# Nanobody replacements against a Streptomyces DksA C4-type domain-containing protein

The target was a DksA C4-type domain-containing protein from Streptomyces, with this sequence: MHDPHPSELSRLAKLRVVEEYQAHQLERTRAVIRELEAEQERQRERDKKRRIEVSWKLQPSRADGGVALLHRANCGLYTKQIGYLDAMEAQIAMAEEGIECCQICRPQD

The starting nanobody, numbered sequentially along its chain, was: QVKLQQSGGGLVQPGGSLRLSCAASESIRLIARLGWYRQAPGNQRELVATIRVDDDTNYADSVKGRFTISRDNAKNTVYLQMNNLEPGDTAVYYCNLKRFSRSSDGPQYWGQGTQVTVSS

All structures and binding effects described here were computational predictions, not measurements.

## Trial 1: V53I

Predicted affinity for the V53I variant stayed about the same, and the starting design remained the parent. In CDR2, valine and isoleucine both rested against P60 in a target loop, so the extra carbon apparently found nothing useful to touch.

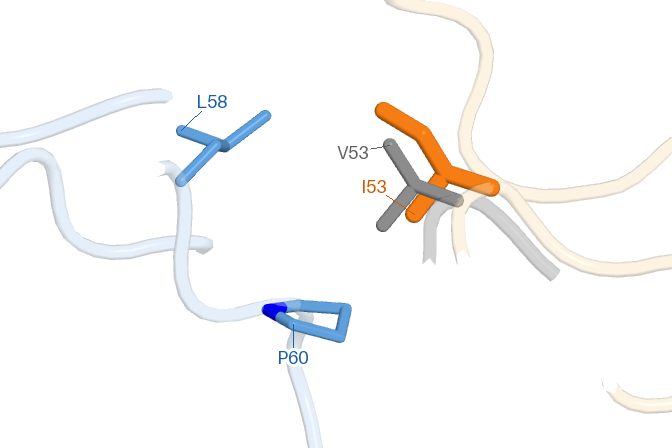
V53I beside target L58 and P60, with the old side chain gray, the new one orange and target residues blue. In every panel, a dashed line is a polar contact in that particular model; some don't hold up in repeat predictions, and the text doesn't count them.

## Trial 2: D54E/F100L

D54E/F100L left the nanobody a far weaker predicted binder, with no reliable pose. In the parent, CDR2's D54 touched target P60 and formed a salt bridge with K80, while CDR3's F100 lay against target L58, P60, G66, A68, G98 and I99. Leucine may have underfilled that largely nonpolar site, although the longer acid at 54 could also have been responsible.

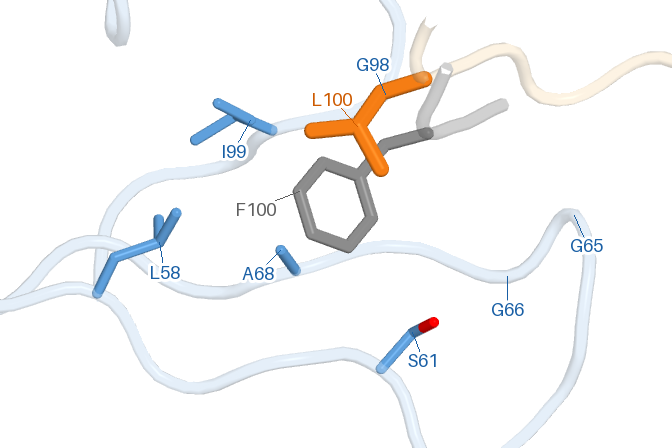
F100L among target L58, A68, G98 and I99.

## Trial 3: F100A/S101N

The F100A/S101N variant's predicted affinity sank far below the parent's, and its placement on the target was uncertain. Alanine removed the binder's F100 ring, and asparagine enlarged S101, whose backbone had hydrogen-bonded to that of target G65 and V67. Either could have unseated CDR3.

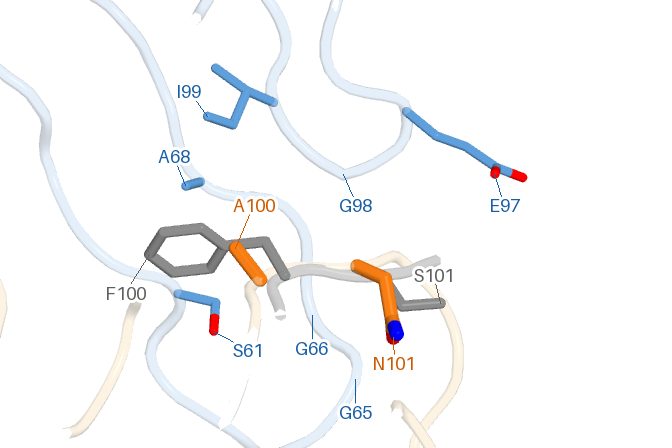
F100A/S101N near target G65, A68, G98 and I99.

## Trial 4: D54W/R102I

D54W/R102I was predicted to be a much worse binder and had no dependable pose. CDR3's R102 had touched target V67, hydrogen-bonded to the E97 backbone and formed salt bridges with E97 and E100. Isoleucine could not pair with those acids, nor tryptophan with target K80, so the variant gave up charge pairing in two loops at once.

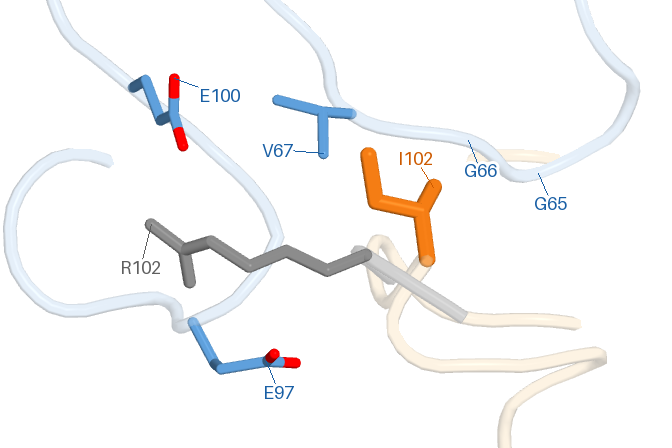
R102I near target V67, E97 and E100, with the variant laid onto the parent's pose.

## Trial 5: D55E/S104R

Introduced into the parent, D55E/S104R produced a large gain in predicted binding, and the variant became the new parent. CDR2's E55 lay against target I82 as aspartate had, and CDR3 position 104 made no lasting contact before or after. Elsewhere, binder S27 gained a hydrogen bond to target E89, and binder K98 a salt bridge to target D64. The benefit may therefore have been indirect, and neither replacement could be credited alone.

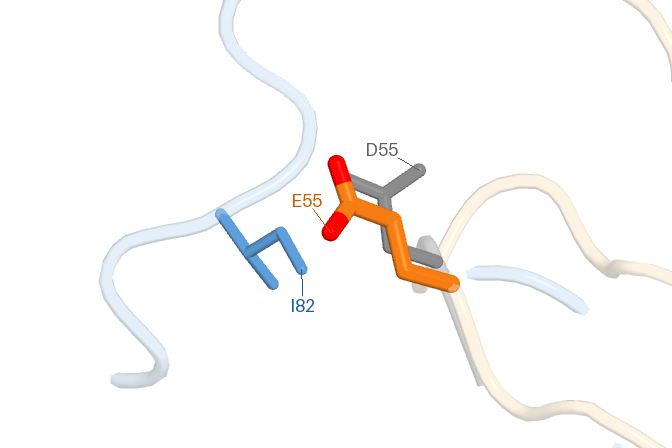
D55E beside target I82.

## Trial 6: R29F

Predicted affinity went down with R29F. CDR1's R29 had hydrogen-bonded to the target's Y84 backbone, touched L85 and formed a salt bridge with E89 on a helix. Phenylalanine covered target L85, E89 and I92 but made neither polar bond, and binder S27 also lost its bond to E89. Nonpolar contact seemed a poor exchange beside this acid.

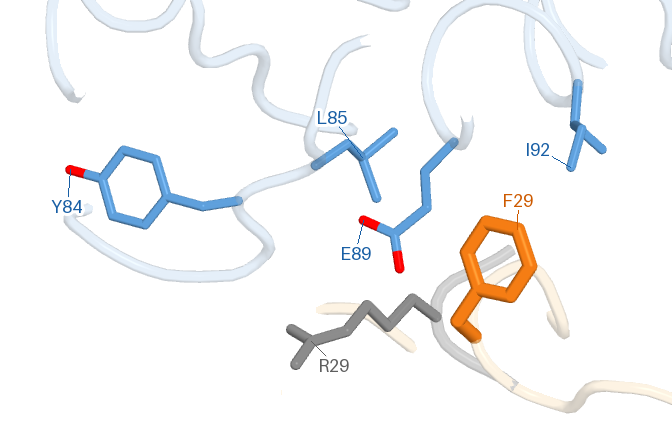
R29F with target Y84, L85, E89 and I92.

## Trial 7: R52M/K98R

R52M/K98R made the nanobody a far weaker binder in the prediction. CDR2's R52 had hydrogen-bonded to the backbone of target S61 and R62, whereas methionine only leaned on P60. In CDR3, R98 kept lysine's salt bridge to target D64 but lost its packing on D64 and G65. Several CDR1 contacts also went, so the damage had more than one possible source.

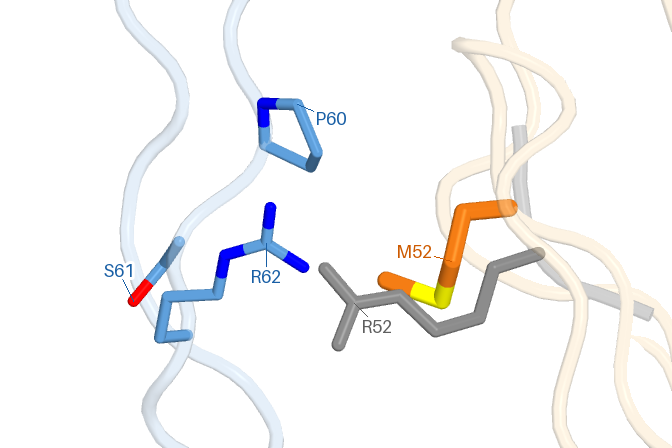
R52M beside target P60, S61 and R62.

## Trial 8: R52E

The R52E variant's computed affinity fell well below the parent's. Glutamate hardly reached target P60 and made neither of arginine's backbone bonds. New links from binder D54 to target Y78 and K80 did not compensate. The target loop probably needed a long hydrogen-bond donor to reach its carbonyls.

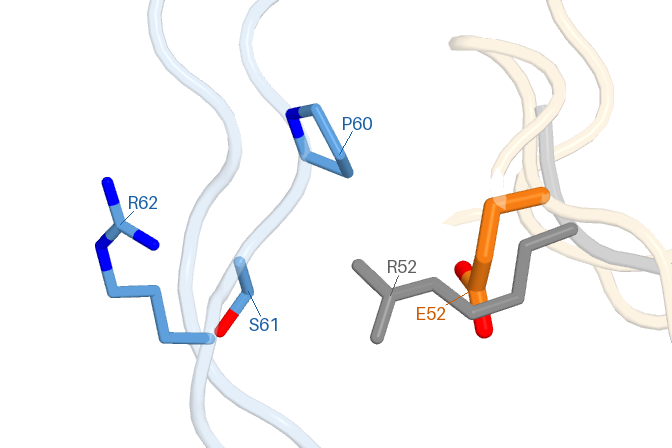
R52E beside target P60, S61 and R62.

## Trial 9: F100H

F100H was expected to bind much worse. Histidine retained contact with target L58, A68, G98 and I99 but lost P60, and binder R52 lost its bond to the target's S61 backbone. The smaller, more polar ring apparently suited this hydrophobic site less well than phenylalanine.

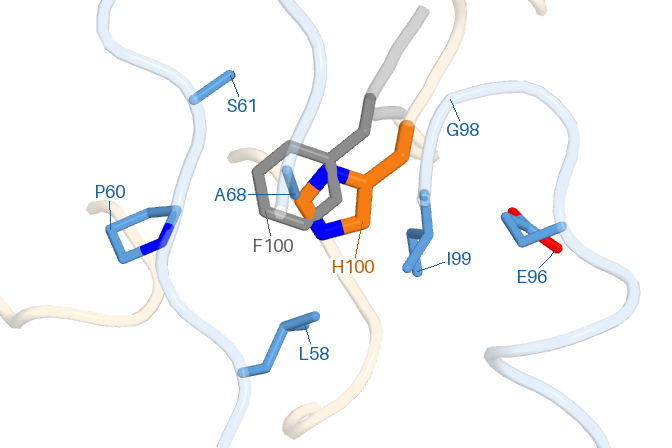
F100H among target L58, P60, A68, G98 and I99.

## Trial 10: R52W/R102W

In the parent, R52W/R102W produced a large loss in predicted binding. Binder W52 lay against target P60 and R62, and binder W102 against target V67, E97, G98 and E100. The arginines' backbone hydrogen bonds and both salt bridges from 102 were gone, suggesting that broad aromatic contact could not stand in for them.

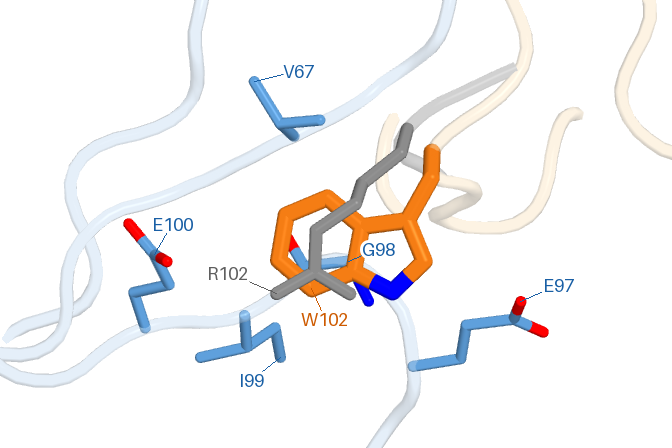
R102W with target V67, E97, G98 and E100.

## Trial 11: L30K/K98R

Predicted affinity for L30K/K98R dropped sharply, and no trustworthy pose emerged. CDR1's L30 had rested on target L85 and I92, an unfavorable place for a charge. K98R had still allowed a pose in trial 7, which cast suspicion on the new lysine without isolating it.

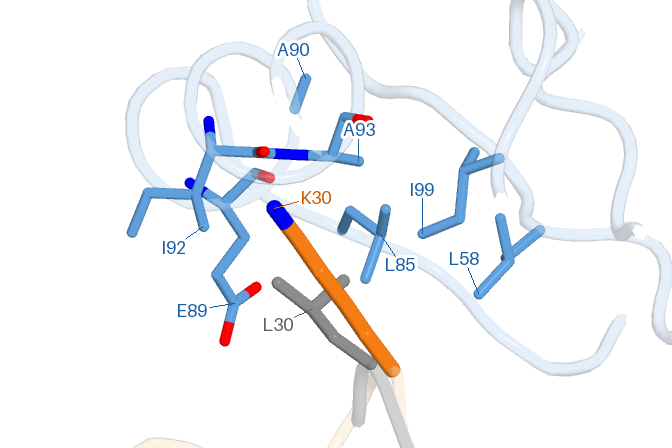
L30K near target L85, E89 and I92, with the variant laid onto the parent's pose.

## Trial 12: R99T/S101G

R99T/S101G left a far weaker predicted binder that could not be placed with confidence. Binder R99 had only grazed target G65 and E96, and S101 had bonded to target G65 through its backbone. Those contacts explained little, though glycine's flexibility or threonine's branching may have altered the shape of CDR3.

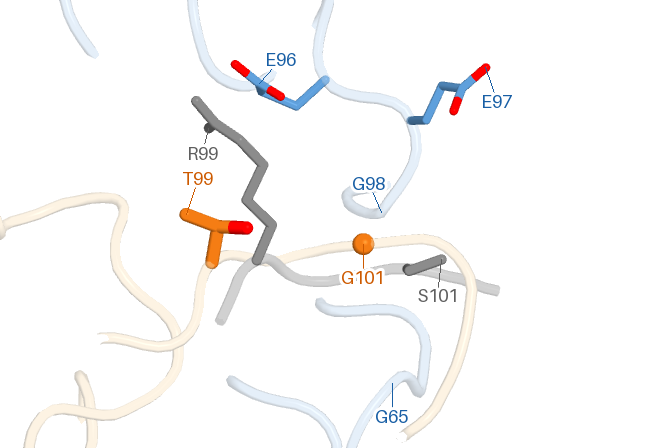
R99T/S101G near target G65, E96, E97 and G98.

## Trial 13: R29L/F100E

The R29L/F100E variant's modelled affinity sank below the parent's. Binder L29 kept contact with target L85 but lost the bonds to Y84 and E89. Binder E100 gave up target L58 and P60, kept A68, G98 and I99, and hydrogen-bonded to S61. Binder R52 also gained bonds to target S61 and D64. These new polar links may explain why the loss was smaller than with F100H.

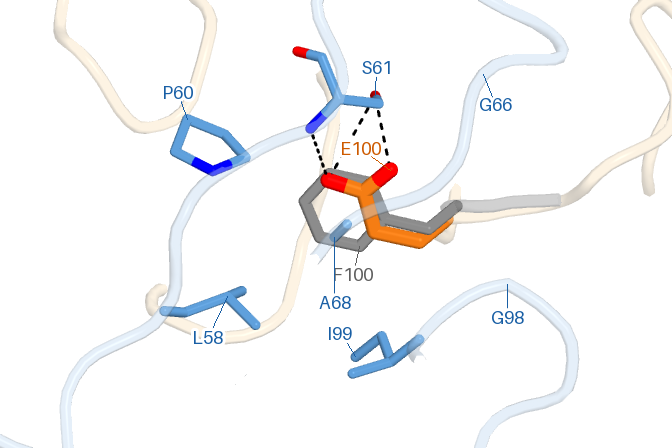
F100E among target L58, P60, S61, A68 and I99.

## Trial 14: R52M

R52M alone was predicted to be a much worse binder. Methionine again touched target P60 without bonding to the S61 and R62 backbone, and the same CDR1 contacts disappeared as in trial 7. This replacement thus sufficed for a large loss without K98R. Since neutral and acidic side chains both fared badly, the missing donor was the likeliest common cause.

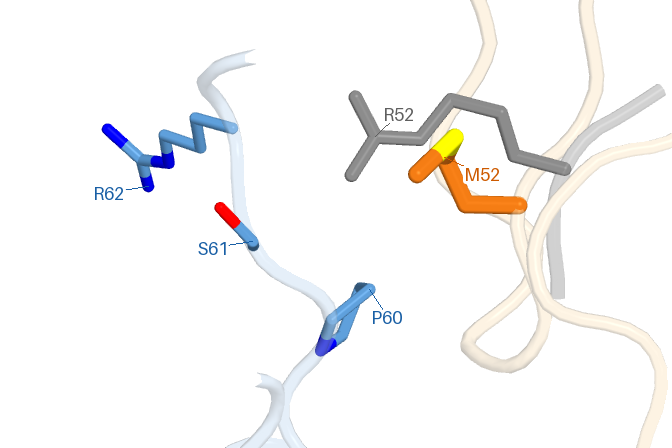
R52M with target P60, S61 and R62.

## Trial 15: L30Y/A32V

Introducing L30Y/A32V into CDR1 caused a large loss in computed binding. Tyrosine kept target I92 but exchanged L85 for E96, and valine lost alanine's faint contact with target G65. Binder R29 also lost its bond to the target's Y84 backbone. One or both larger side chains may have displaced the loop.

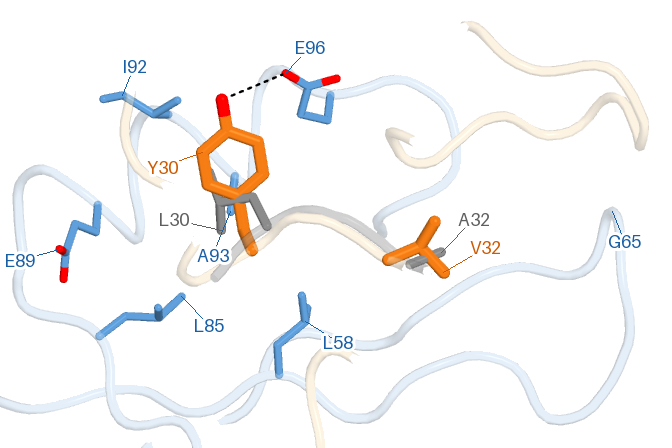
L30Y/A32V near target G65, L85, I92 and E96.

## Trial 16: S27N

Predicted affinity went up with S27N, and this variant became the parent. In CDR1, asparagine hydrogen-bonded to target E89 just as serine had. Binder R52 gained contact with target P60 and binder D54 a salt bridge with K80, while binder R29 lost its bond to Y84. The longer side chain may have let the nanobody settle better, but the contacts gave no clear explanation.

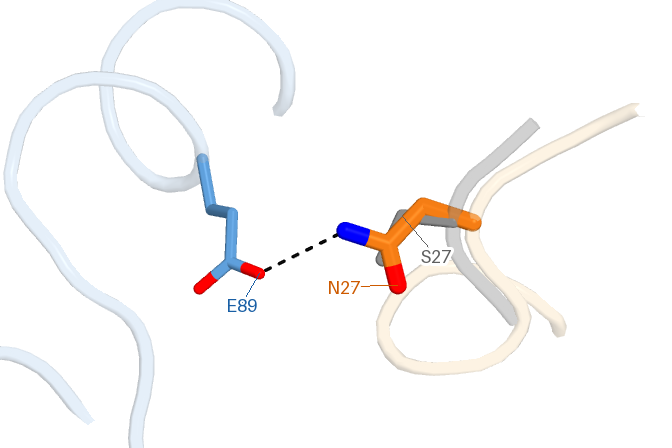
S27N beside target E89.

## Trial 17: R29F/I31F

R29F/I31F left the nanobody far weaker in predicted binding. Binder F29 held no stable contact, forfeiting arginine's hold on target L85 and E89. Position 31, previously out of steady contact, now placed a ring against target L58, L85, I92, A93 and I99. Meanwhile binder L30 left L85 and I92, and binder N27 lost E89. The new packing seemingly came at the expense of CDR1's existing fit.

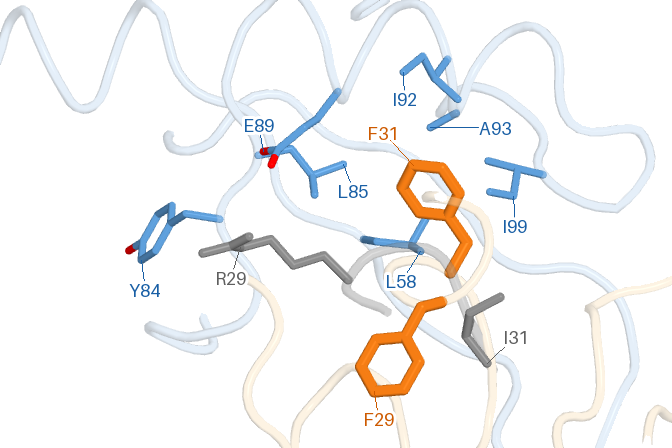
R29F/I31F with target L58, L85, E89, I92 and I99.

## Trial 18: R29F/D105N

The R29F/D105N variant's predicted affinity fell far below the parent's. Binder F29 again lost target L85 and E89, while CDR3 position 105 had no steady contact in either form. Binder N27 and L30 lost the same partners as in trial 17, and I31 moved onto target L58 and A93. The repeated shift pointed to R29F, although a contribution from D105N could not be excluded.

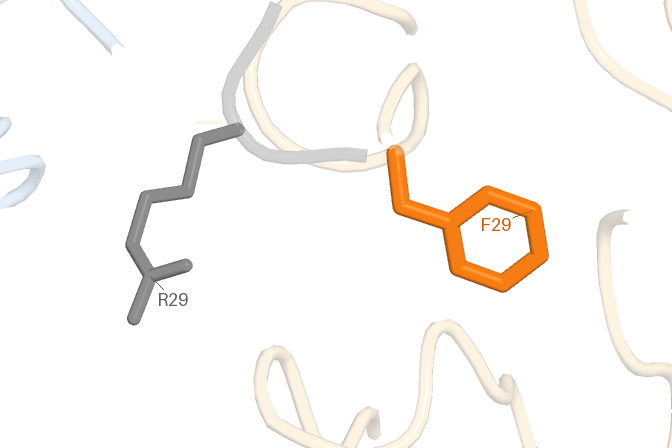
R29F with the parent laid onto the new pose and no target residue close enough to draw.

## Trial 19: S101Y

S101Y was predicted to bind worse. Tyrosine lay against target E97, but the backbone hydrogen bonds from binder position 101 to target G65 and V67 vanished. The bulky ring probably pulled this part of CDR3 away from the target loop.

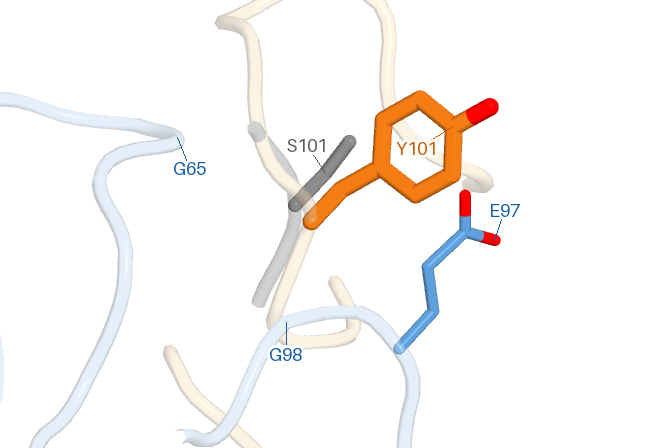
S101Y near target G65, E97 and G98.

## The final design

The best design came from trial 16 and carried S27N/D55E/S104R. It was predicted to bind far better than the start, with moderate confidence in the modelled interface.

Its sequence was: QVKLQQSGGGLVQPGGSLRLSCAASENIRLIARLGWYRQAPGNQRELVATIRVDEDTNYADSVKGRFTISRDNAKNTVYLQMNNLEPGDTAVYYCNLKRFSRSRDGPQYWGQGTQVTVSS

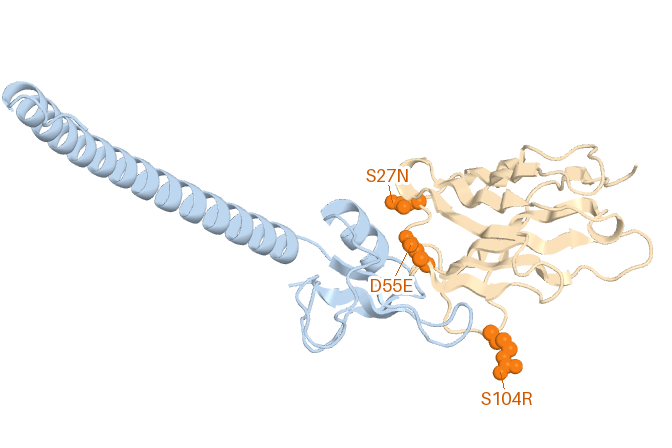
The final complex, with the target pale blue, the binder pale orange and side chains that differ from the start as orange spheres.

## What the predictions favored

The predictions favored a hydrophobic center surrounded by polar bonds. Binder position 100 did best with phenylalanine against target L58, P60, A68, G98 and I99, and position 30 with leucine against target L85 and I92. Position 53 accepted valine or isoleucine on target P60. A small serine at 101 preserved backbone pairing with target G65 and V67.

Around these, the preferred binder had arginine at 52 for the target's S61 backbone, and arginine at 29 and asparagine at 27 for target E89. Binder R33 and K98 met target D64, R102 met E97 and E100, and D54 met K80. R33 was never varied, and the other three changed only in paired replacements, so their individual importance was less certain. Binder E55 and R104 were supported only as a pair.

The predictions argued against trading the binder's bonding arginines for hydrophobic or acidic residues, shrinking F100 or making it polar, and putting bulk at 101. With less certainty, they also disfavored charge or large rings at 30 and 31. Added contact did not pay when it displaced existing hydrogen bonds and salt bridges.